Scientist: The target is acylphosphatase from unclassified Candidatus Peregrinibacteria: MPAYKLKIHGKVQGVFYRDFARKQAEALDISGWAKNDSDGTVTAYIQGEEDKIDYFLVLLWSGPEASKVQNIQKEPSVEDPMITLFEIRYD

The starting minibinder is: SSDEVEEVSDIFRKFVNEVKDLAEENDDDDEEERQEVISEFKGIAMETLEEIYATSDPEERKHLLDSFRSTTNEMLDNFLKKKKKKKKSQ

Modelled complex:
């Protein structure tokens, strides 16, 4: 199953962005996690079907109303079978 | 993902950011209109992606992208016209 690590830049902390990402992931059967980083970005790990991941990545540009996404970096990663849901993580 | 998917993604990003940029310069009374146009555009973008995944014909994929670009430009144009109309009436 395809897996990726994301780094999301913009006005993405303090605007419910991680909750937005979780809701989209649940609707698309994507598992993984999202966390706020100290540099002001959101880091995410995702795994799912390739078409669902493409839909998810497009939706991430919209974000919640108060957000403004400037850039999404995507890098291939390794599937982790222990991850079965989409969770919000903390440092 | 394919070149076509990346183009849909790029168009989607530009549309949403443009709509949000214009809203930041205007009256908050437009929040419902902004959310509605972004929601409608999400539906169109997702349908376009689904159709791209459903076909292997390069000419049909090009047609899907051209249609998506045309629809995107029309929706943005209509949104901009509404903003200019409100601005002039003040």
């Amino acid at each position: 199953m395809p897996a990726y690590k994301l780094k999301i830049h913009g006005k993405v902390q303090g605007v419910f962005y991680r909750d937005f990402a979780r809701k989209q992931a649940e609707a698309l059967d994507i598992s993984g996690w999202a966390k706020n980083d100290s540099d002001g970005t959101v880091t995410a790990y995702i795994q799912g079907e390739e078409d669902k991941i493409d839909y998810f990545l497009v939706l991430l540009w919209s974000g919640p109303e108060a957000s403004k996404v400037q850039n999404i970096q995507k890098e291939p990663s390794v599937e982790d079978p222990m991850i079965t849901l989409f969770e919000i993580r903390y440092d | 993902s394919s070149d076509e998917v990346e183009e849909v993604s790029d168009i989607f990003r530009k549309f949403v950011n443009e709509v949000k940029d214009l809203a930041e310069e205007n009256d908050d009374d437009d929040e419902e209109e902004r959310q509605e146009v972004i929601s409608e555009f999400k539906g169109i973008a997702m349908e376009t992606l689904e159709e791209i995944y459903a076909t292997s014909d390069p000419e049909e994929r090009k047609h899907l992208l051209d249609s998506f670009r045309s629809t995107t430009n029309e929706m943005l144009d209509n949104f901009l016209k509404k903003k200019k109309k409100k601005k002039k009436s003040q």

Every structure and change in binding here is a computational prediction, not an observation.

Do the binder mutations serine 9 to glutamine and asparagine 17 to phenylalanine undermine what the reference, our best design so far, does well?

Colleague: No, predicted binding keeps pace, so the reference stays. On the first helix, position 9 trades a hydrogen bond to target Trp61 for one to the Asp54 backbone. Phe17 cannot keep asparagine's bond to the target's Val69 backbone, but lies against Lys68 and Gln70. Gains and losses may cancel.

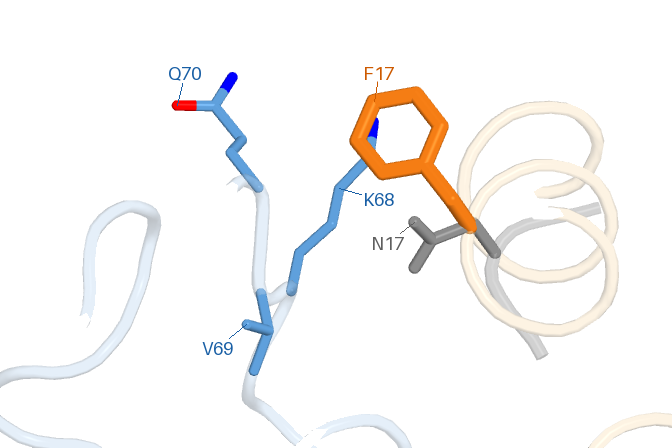
Asparagine 17 to phenylalanine, with the old side chain gray, the new one orange, and target Lys68, Val69 and Gln70 blue. The close-ups each come from a single predicted structure, whose polar contacts are dashed; only those that persist from model to model count as bonds in the text.

Scientist: True or false: lysine 20 to arginine, arginine 34 to leucine and glutamate 50 to threonine would outperform the reference.

Colleague: False, the mutant is predicted to fall far short, with no reliable placement on the target. Lys20 hydrogen-bonds to the backbone of target Ser62, Pro64 and Ser67, where arginine's broader tip may fit poorly. Leucine also cannot keep Arg34's salt bridge to target Glu65, and threonine shortens a side chain touching Tyr55.

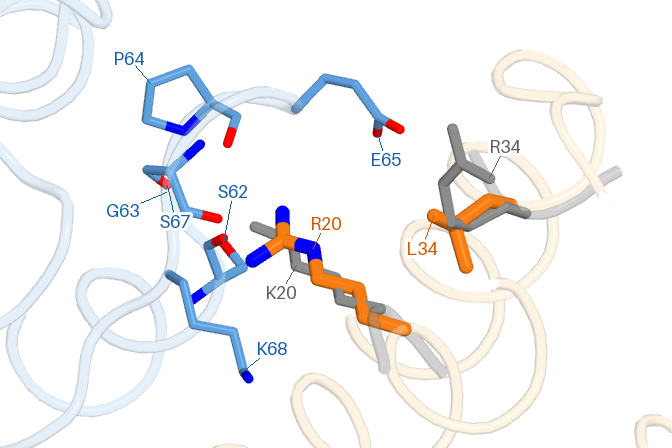
Lysine 20 to arginine and arginine 34 to leucine, overlaid on the reference pose near target Ser62, Pro64 and Glu65.

Scientist: Stronger or weaker with phenylalanine 12 and arginine 13 both to methionine, plus aspartate 21 to tryptophan?

Colleague: Much weaker in the prediction, and the binding position is uncertain. Phe12 nestles against target Val58, Trp61 and Ser62, Arg13 leans on Trp61, and Asp21 pairs with Lys68. Flexible methionines may cover that patch less well than those flat groups, but the effects can't be separated.

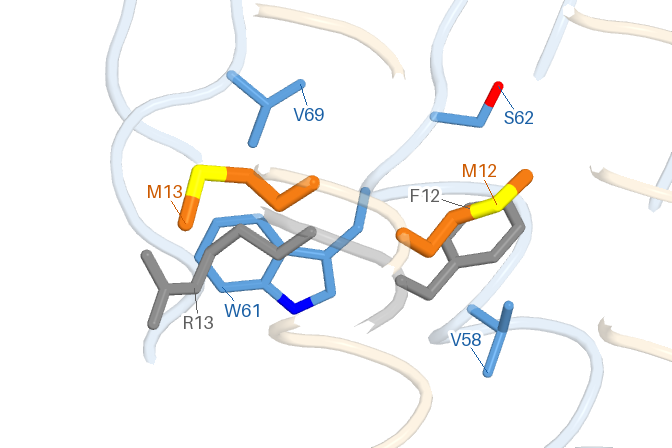
Phenylalanine 12 and arginine 13 to methionine, beside target Val58, Trp61 and Ser62.

Scientist: Gain, loss or no change from valine 16 to threonine and arginine 34 to valine?

Colleague: A large predicted loss, without a dependable docking. Threonine puts a hydroxyl where Val16 offers target Ser62 a nonpolar surface, and valine at 34 cannot pair with target Glu65. Either could matter.

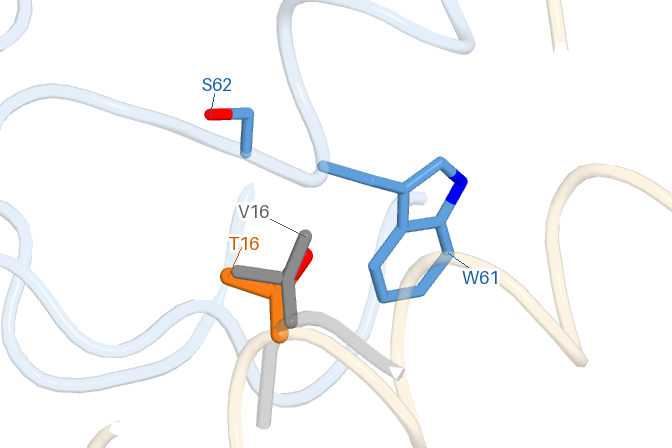
Valine 16 to threonine, near target Trp61 and Ser62.

Scientist: Do valine 5 to tyrosine, serine 9 to phenylalanine and arginine 13 to tryptophan undermine the reference?

Colleague: Yes, severely, according to the model, which finds no convincing arrangement. Val5 touches target Asp54, while Ser9 and Arg13 meet Trp61. Bulky rings on successive turns of the binder's helix may crowd the target's helix.

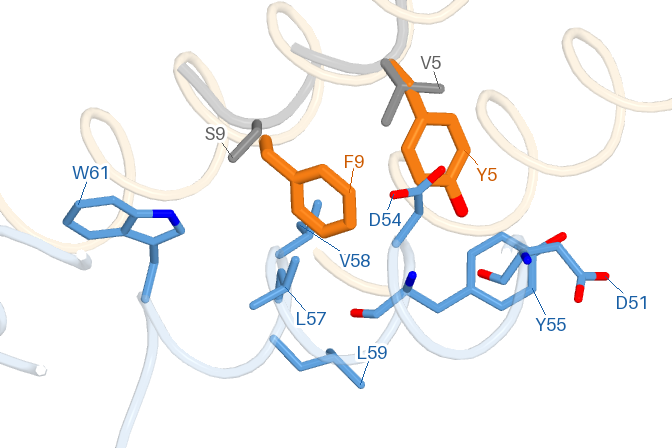
Serine 9 to phenylalanine and valine 5 to tyrosine, overlaid on the reference pose near target Asp54, Leu57 and Trp61.

Scientist: True or false: serine 9 to aspartate, arginine 34 to glutamine and methionine 46 to leucine would beat the reference.

Colleague: False, it is expected to do far worse, with its placement unresolved. Met46, on the binder's second helix, spans target Tyr55, Val58 and Leu59, and branched leucine may not follow that surface. The other mutations add negative charge and remove positive charge opposite an acidic target face.

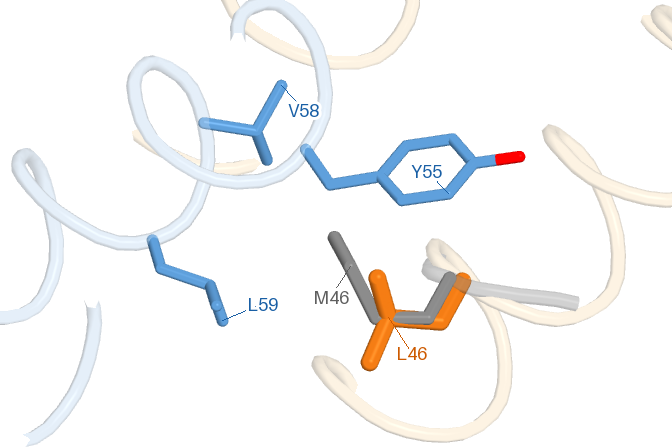
Methionine 46 to leucine, overlaid on the reference pose by target Tyr55, Val58 and Leu59.

Scientist: Is the mutant with aspartate 21 to proline and glutamate 31 to methionine stronger or weaker?

Colleague: Neither, it is modelled as about on par, and isn't kept. Met31 still touches target Glu65, without glutamate's like charge. Pro21 gives up the salt bridge and only grazes target Lys68, which binder Asn17 also stops touching. Relieved repulsion may offset lost attraction.

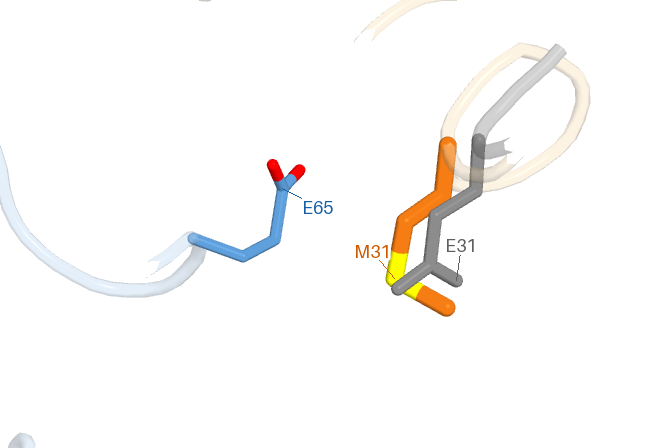
Glutamate 31 to methionine, beside target Glu65.

Scientist: Gain, loss or no change from serine 1 to valine and glutamate 31 to isoleucine?

Colleague: Essentially no predicted change, so the reference stands. Ser1 only brushes the target, and valine makes no lasting contact. Ile31 stays against target Glu65. Removing the like charge again brings no net benefit, suggesting that repulsion costs little.

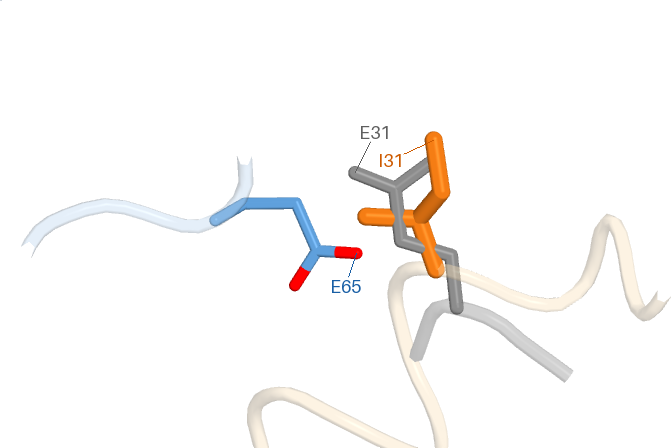
Glutamate 31 to isoleucine, beside target Glu65.

Scientist: Do asparagine 17 to leucine, glutamate 31 to proline and arginine 34 to alanine undermine the reference?

Colleague: Yes, predicted binding drops sharply, and no trustworthy complex emerges. Leucine cannot make Asn17's bond to target Val69, though the Phe17 mutant managed without it. Proline may distort the binder's second helix, and alanine cannot pair with target Glu65.

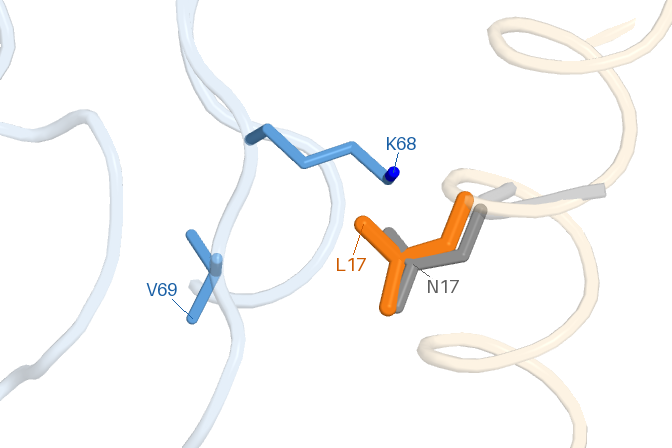
Asparagine 17 to leucine, overlaid on the reference pose near target Lys68 and Val69.

Scientist: True or false: arginine 34 to alanine, methionine 46 to phenylalanine and glutamate 50 to lysine would outperform the reference.

Colleague: False, it is predicted to trail badly. Ala34 loses contact with target Glu65, while Lys50 touches Tyr55 as glutamate does. Phe46 keeps target Tyr55 but loses Val58 and Leu59, so a rigid ring may fit that hydrophobic patch worse than a flexible chain.

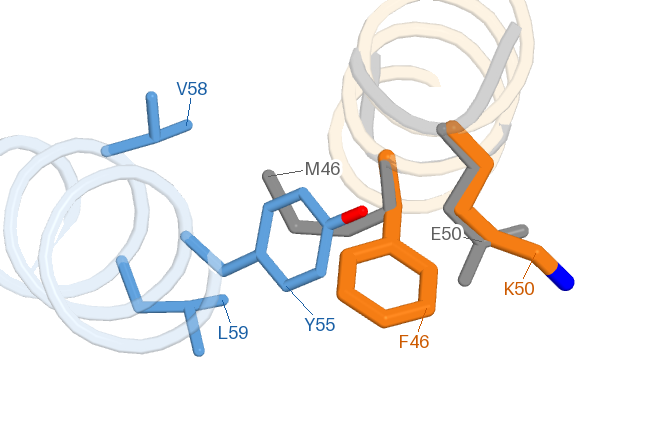
Methionine 46 to phenylalanine and glutamate 50 to lysine, by target Tyr55, Val58 and Leu59.

Scientist: Stronger or weaker with glutamate 6 to serine and methionine 46 to valine?

Colleague: Far weaker, the model says. Position 6 has no stable target contact either way, while short Val46 loses target Tyr55 and Val58 and scarcely reaches Leu59. That points to methionine's reach, although Ser6 could affect the binder's own helix.

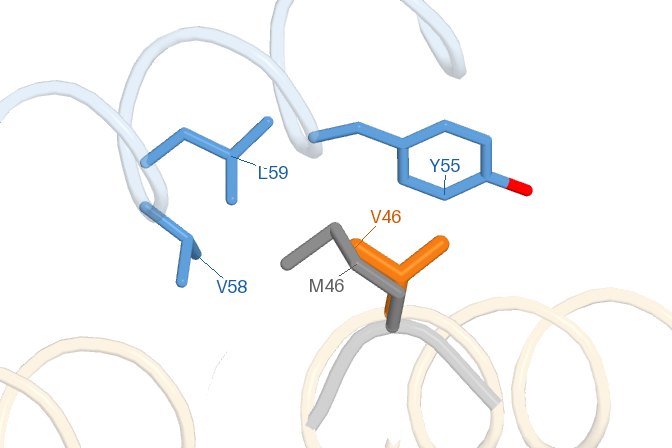
Methionine 46 to valine, opposite target Tyr55, Val58 and Leu59.

Scientist: Gain, loss or no change from asparagine 17 to lysine, glutamine 35 to glycine and methionine 46 to leucine?

Colleague: A heavy computed loss, with the docking in doubt. Lys17 would bring a like charge to target Lys68. Gln35 only skims target Glu65, but glycine could loosen the binder's helix, and Met46 is again replaced.

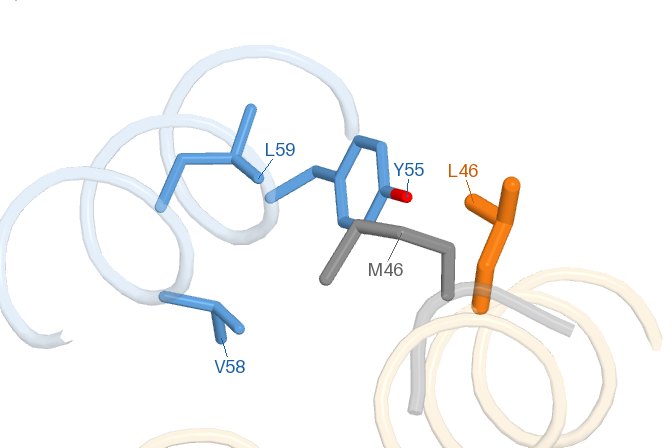
Methionine 46 to leucine, near target Tyr55, Val58 and Leu59.

Scientist: Do lysine 20 to methionine, glutamate 31 to aspartate and glutamate 50 to glutamine undermine the reference?

Colleague: Yes, greatly, in a prediction that yields no firm placement. Methionine lacks the amino group that bonds to the target backbone around Pro64. I suspect that more than the milder changes facing target Glu65 and Tyr55, though it isn't isolated.

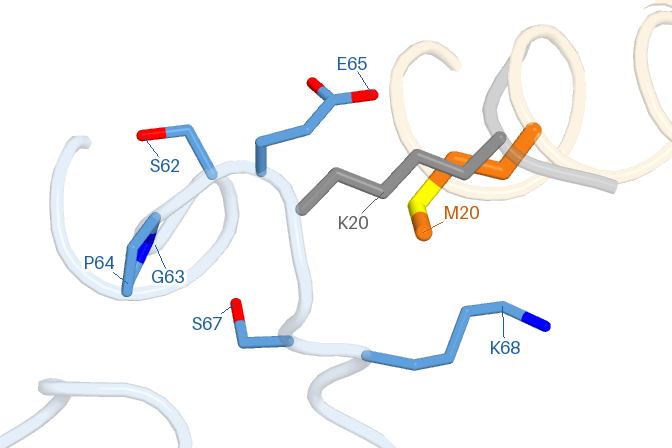
Lysine 20 to methionine, overlaid on the reference pose near target Ser62, Pro64 and Ser67.

Scientist: True or false: serine 9 to glutamine, asparagine 17 to phenylalanine and phenylalanine 41 to leucine would beat the reference.

Colleague: True, it is predicted to bind better and becomes the reference. Gln9 leaves target Trp61, bonds to the Asp54 backbone and now also rests against Leu57. Phe17 again covers Lys68 and Gln70. The binder's Arg34 loses its salt bridge, so that link seems dispensable here.

Since the mutations at 9 and 17 alone only tie, Leu41 makes the difference on this background. Neither residue at 41 steadily touches the target, so perhaps it adjusts how the binder's helices sit together.

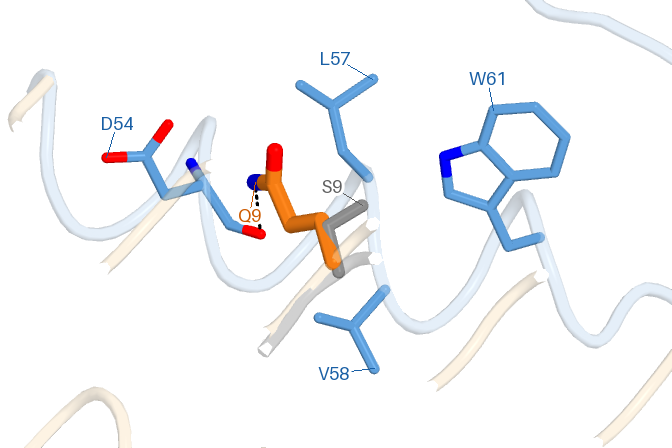
Serine 9 to glutamine, among target Asp54, Leu57, Val58 and Trp61.

Scientist: Stronger or weaker than this new reference with arginine 13 to aspartate, lysine 20 to tyrosine and glutamate 31 to aspartate?

Colleague: Much weaker by prediction, with no clear binding position. Asp13 offers target Trp61 a short acid instead of arginine's long side chain, and Tyr20 is unlikely to reproduce lysine's backbone bonds. Asp31 keeps the negative charge near target Glu65.

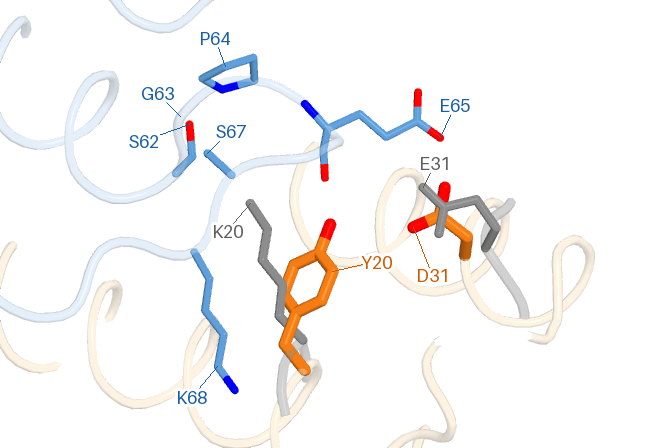
Lysine 20 to tyrosine and glutamate 31 to aspartate, overlaid on the reference pose near target Ser62, Pro64 and Glu65.

Scientist: Gain, loss or no change from phenylalanine 12 to methionine and methionine 46 to glutamate?

Colleague: A steep modelled loss, and the complex is poorly defined. Both original residues touch target Val58. Removing the ring and bringing a charge to that hydrophobic patch probably disrupts the middle of the interface.

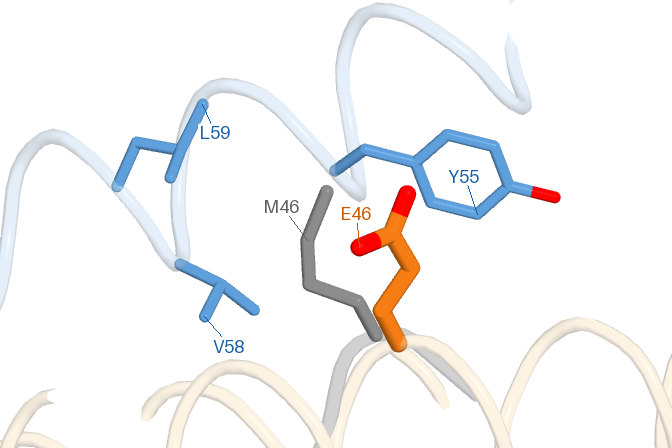
Methionine 46 to glutamate, overlaid on the reference pose by target Tyr55, Val58 and Leu59.

Scientist: Do aspartate 21 to threonine and leucine 49 to isoleucine undermine the reference?

Colleague: No, they build on it in the prediction, and both are kept. Thr21 replaces the salt bridge to target Lys68 with a hydrogen bond. Ile49 touches target Tyr55 as leucine does, while binder Glu50 loses that contact. The contacts don't clearly explain the gain, and neither mutation is tested alone.

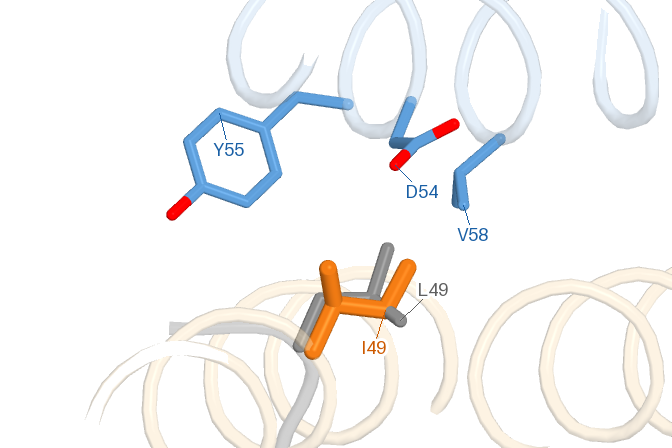
Leucine 49 to isoleucine, near target Asp54, Tyr55 and Val58.

Scientist: Which design is best overall?

Colleague: That one, carrying Gln9, Phe17, Thr21, Leu41 and Ile49. It is predicted to bind far better than the start, with a confidently modelled interface: SSDEVEEVQDIFRKFVFEVKTLAEENDDDDEEERQEVISELKGIAMETIEEIYATSDPEERKHLLDSFRSTTNEMLDNFLKKKKKKKKSQ

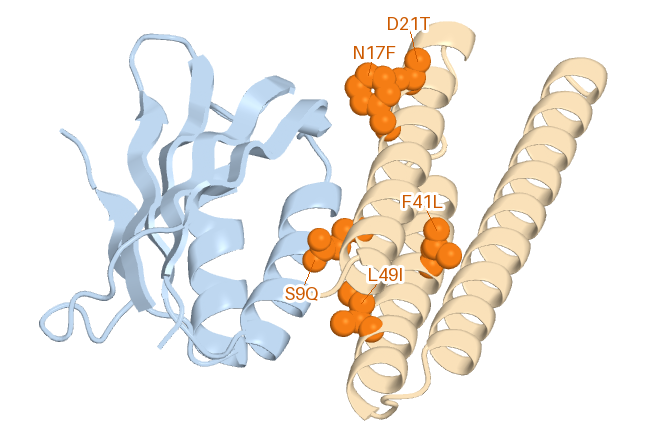
The whole final complex, with the target pale blue, the binder pale orange and the changed side chains as orange spheres.

Scientist: So what does this target want from a binder?

Colleague: The predictions favor a hydrophobic centre, with the binder's aromatic Phe12 against target Val58, Trp61 and Ser62, and long, flexible Met46 across Tyr55, Val58 and Leu59. Binder Arg13, Val16 and Ile49 flank it. Around that they favor hydrogen-bond donors: Lys20 to the target backbone near Pro64, Gln9 and Tyr53 to target Asp54, and Lys42 to target Ser62. The binder's Phe17, Thr21 and Glu24 surround target Lys68, and leucine at 41 helps from outside the interface.

They argue against replacing binder Phe12, Lys20 or Met46, or crowding positions 5, 9 and 13 with rings, although all that evidence comes from combined mutations. Every mutant replacing Arg34 also fares badly, so it is safer retained, even though the best design does without its salt bridge.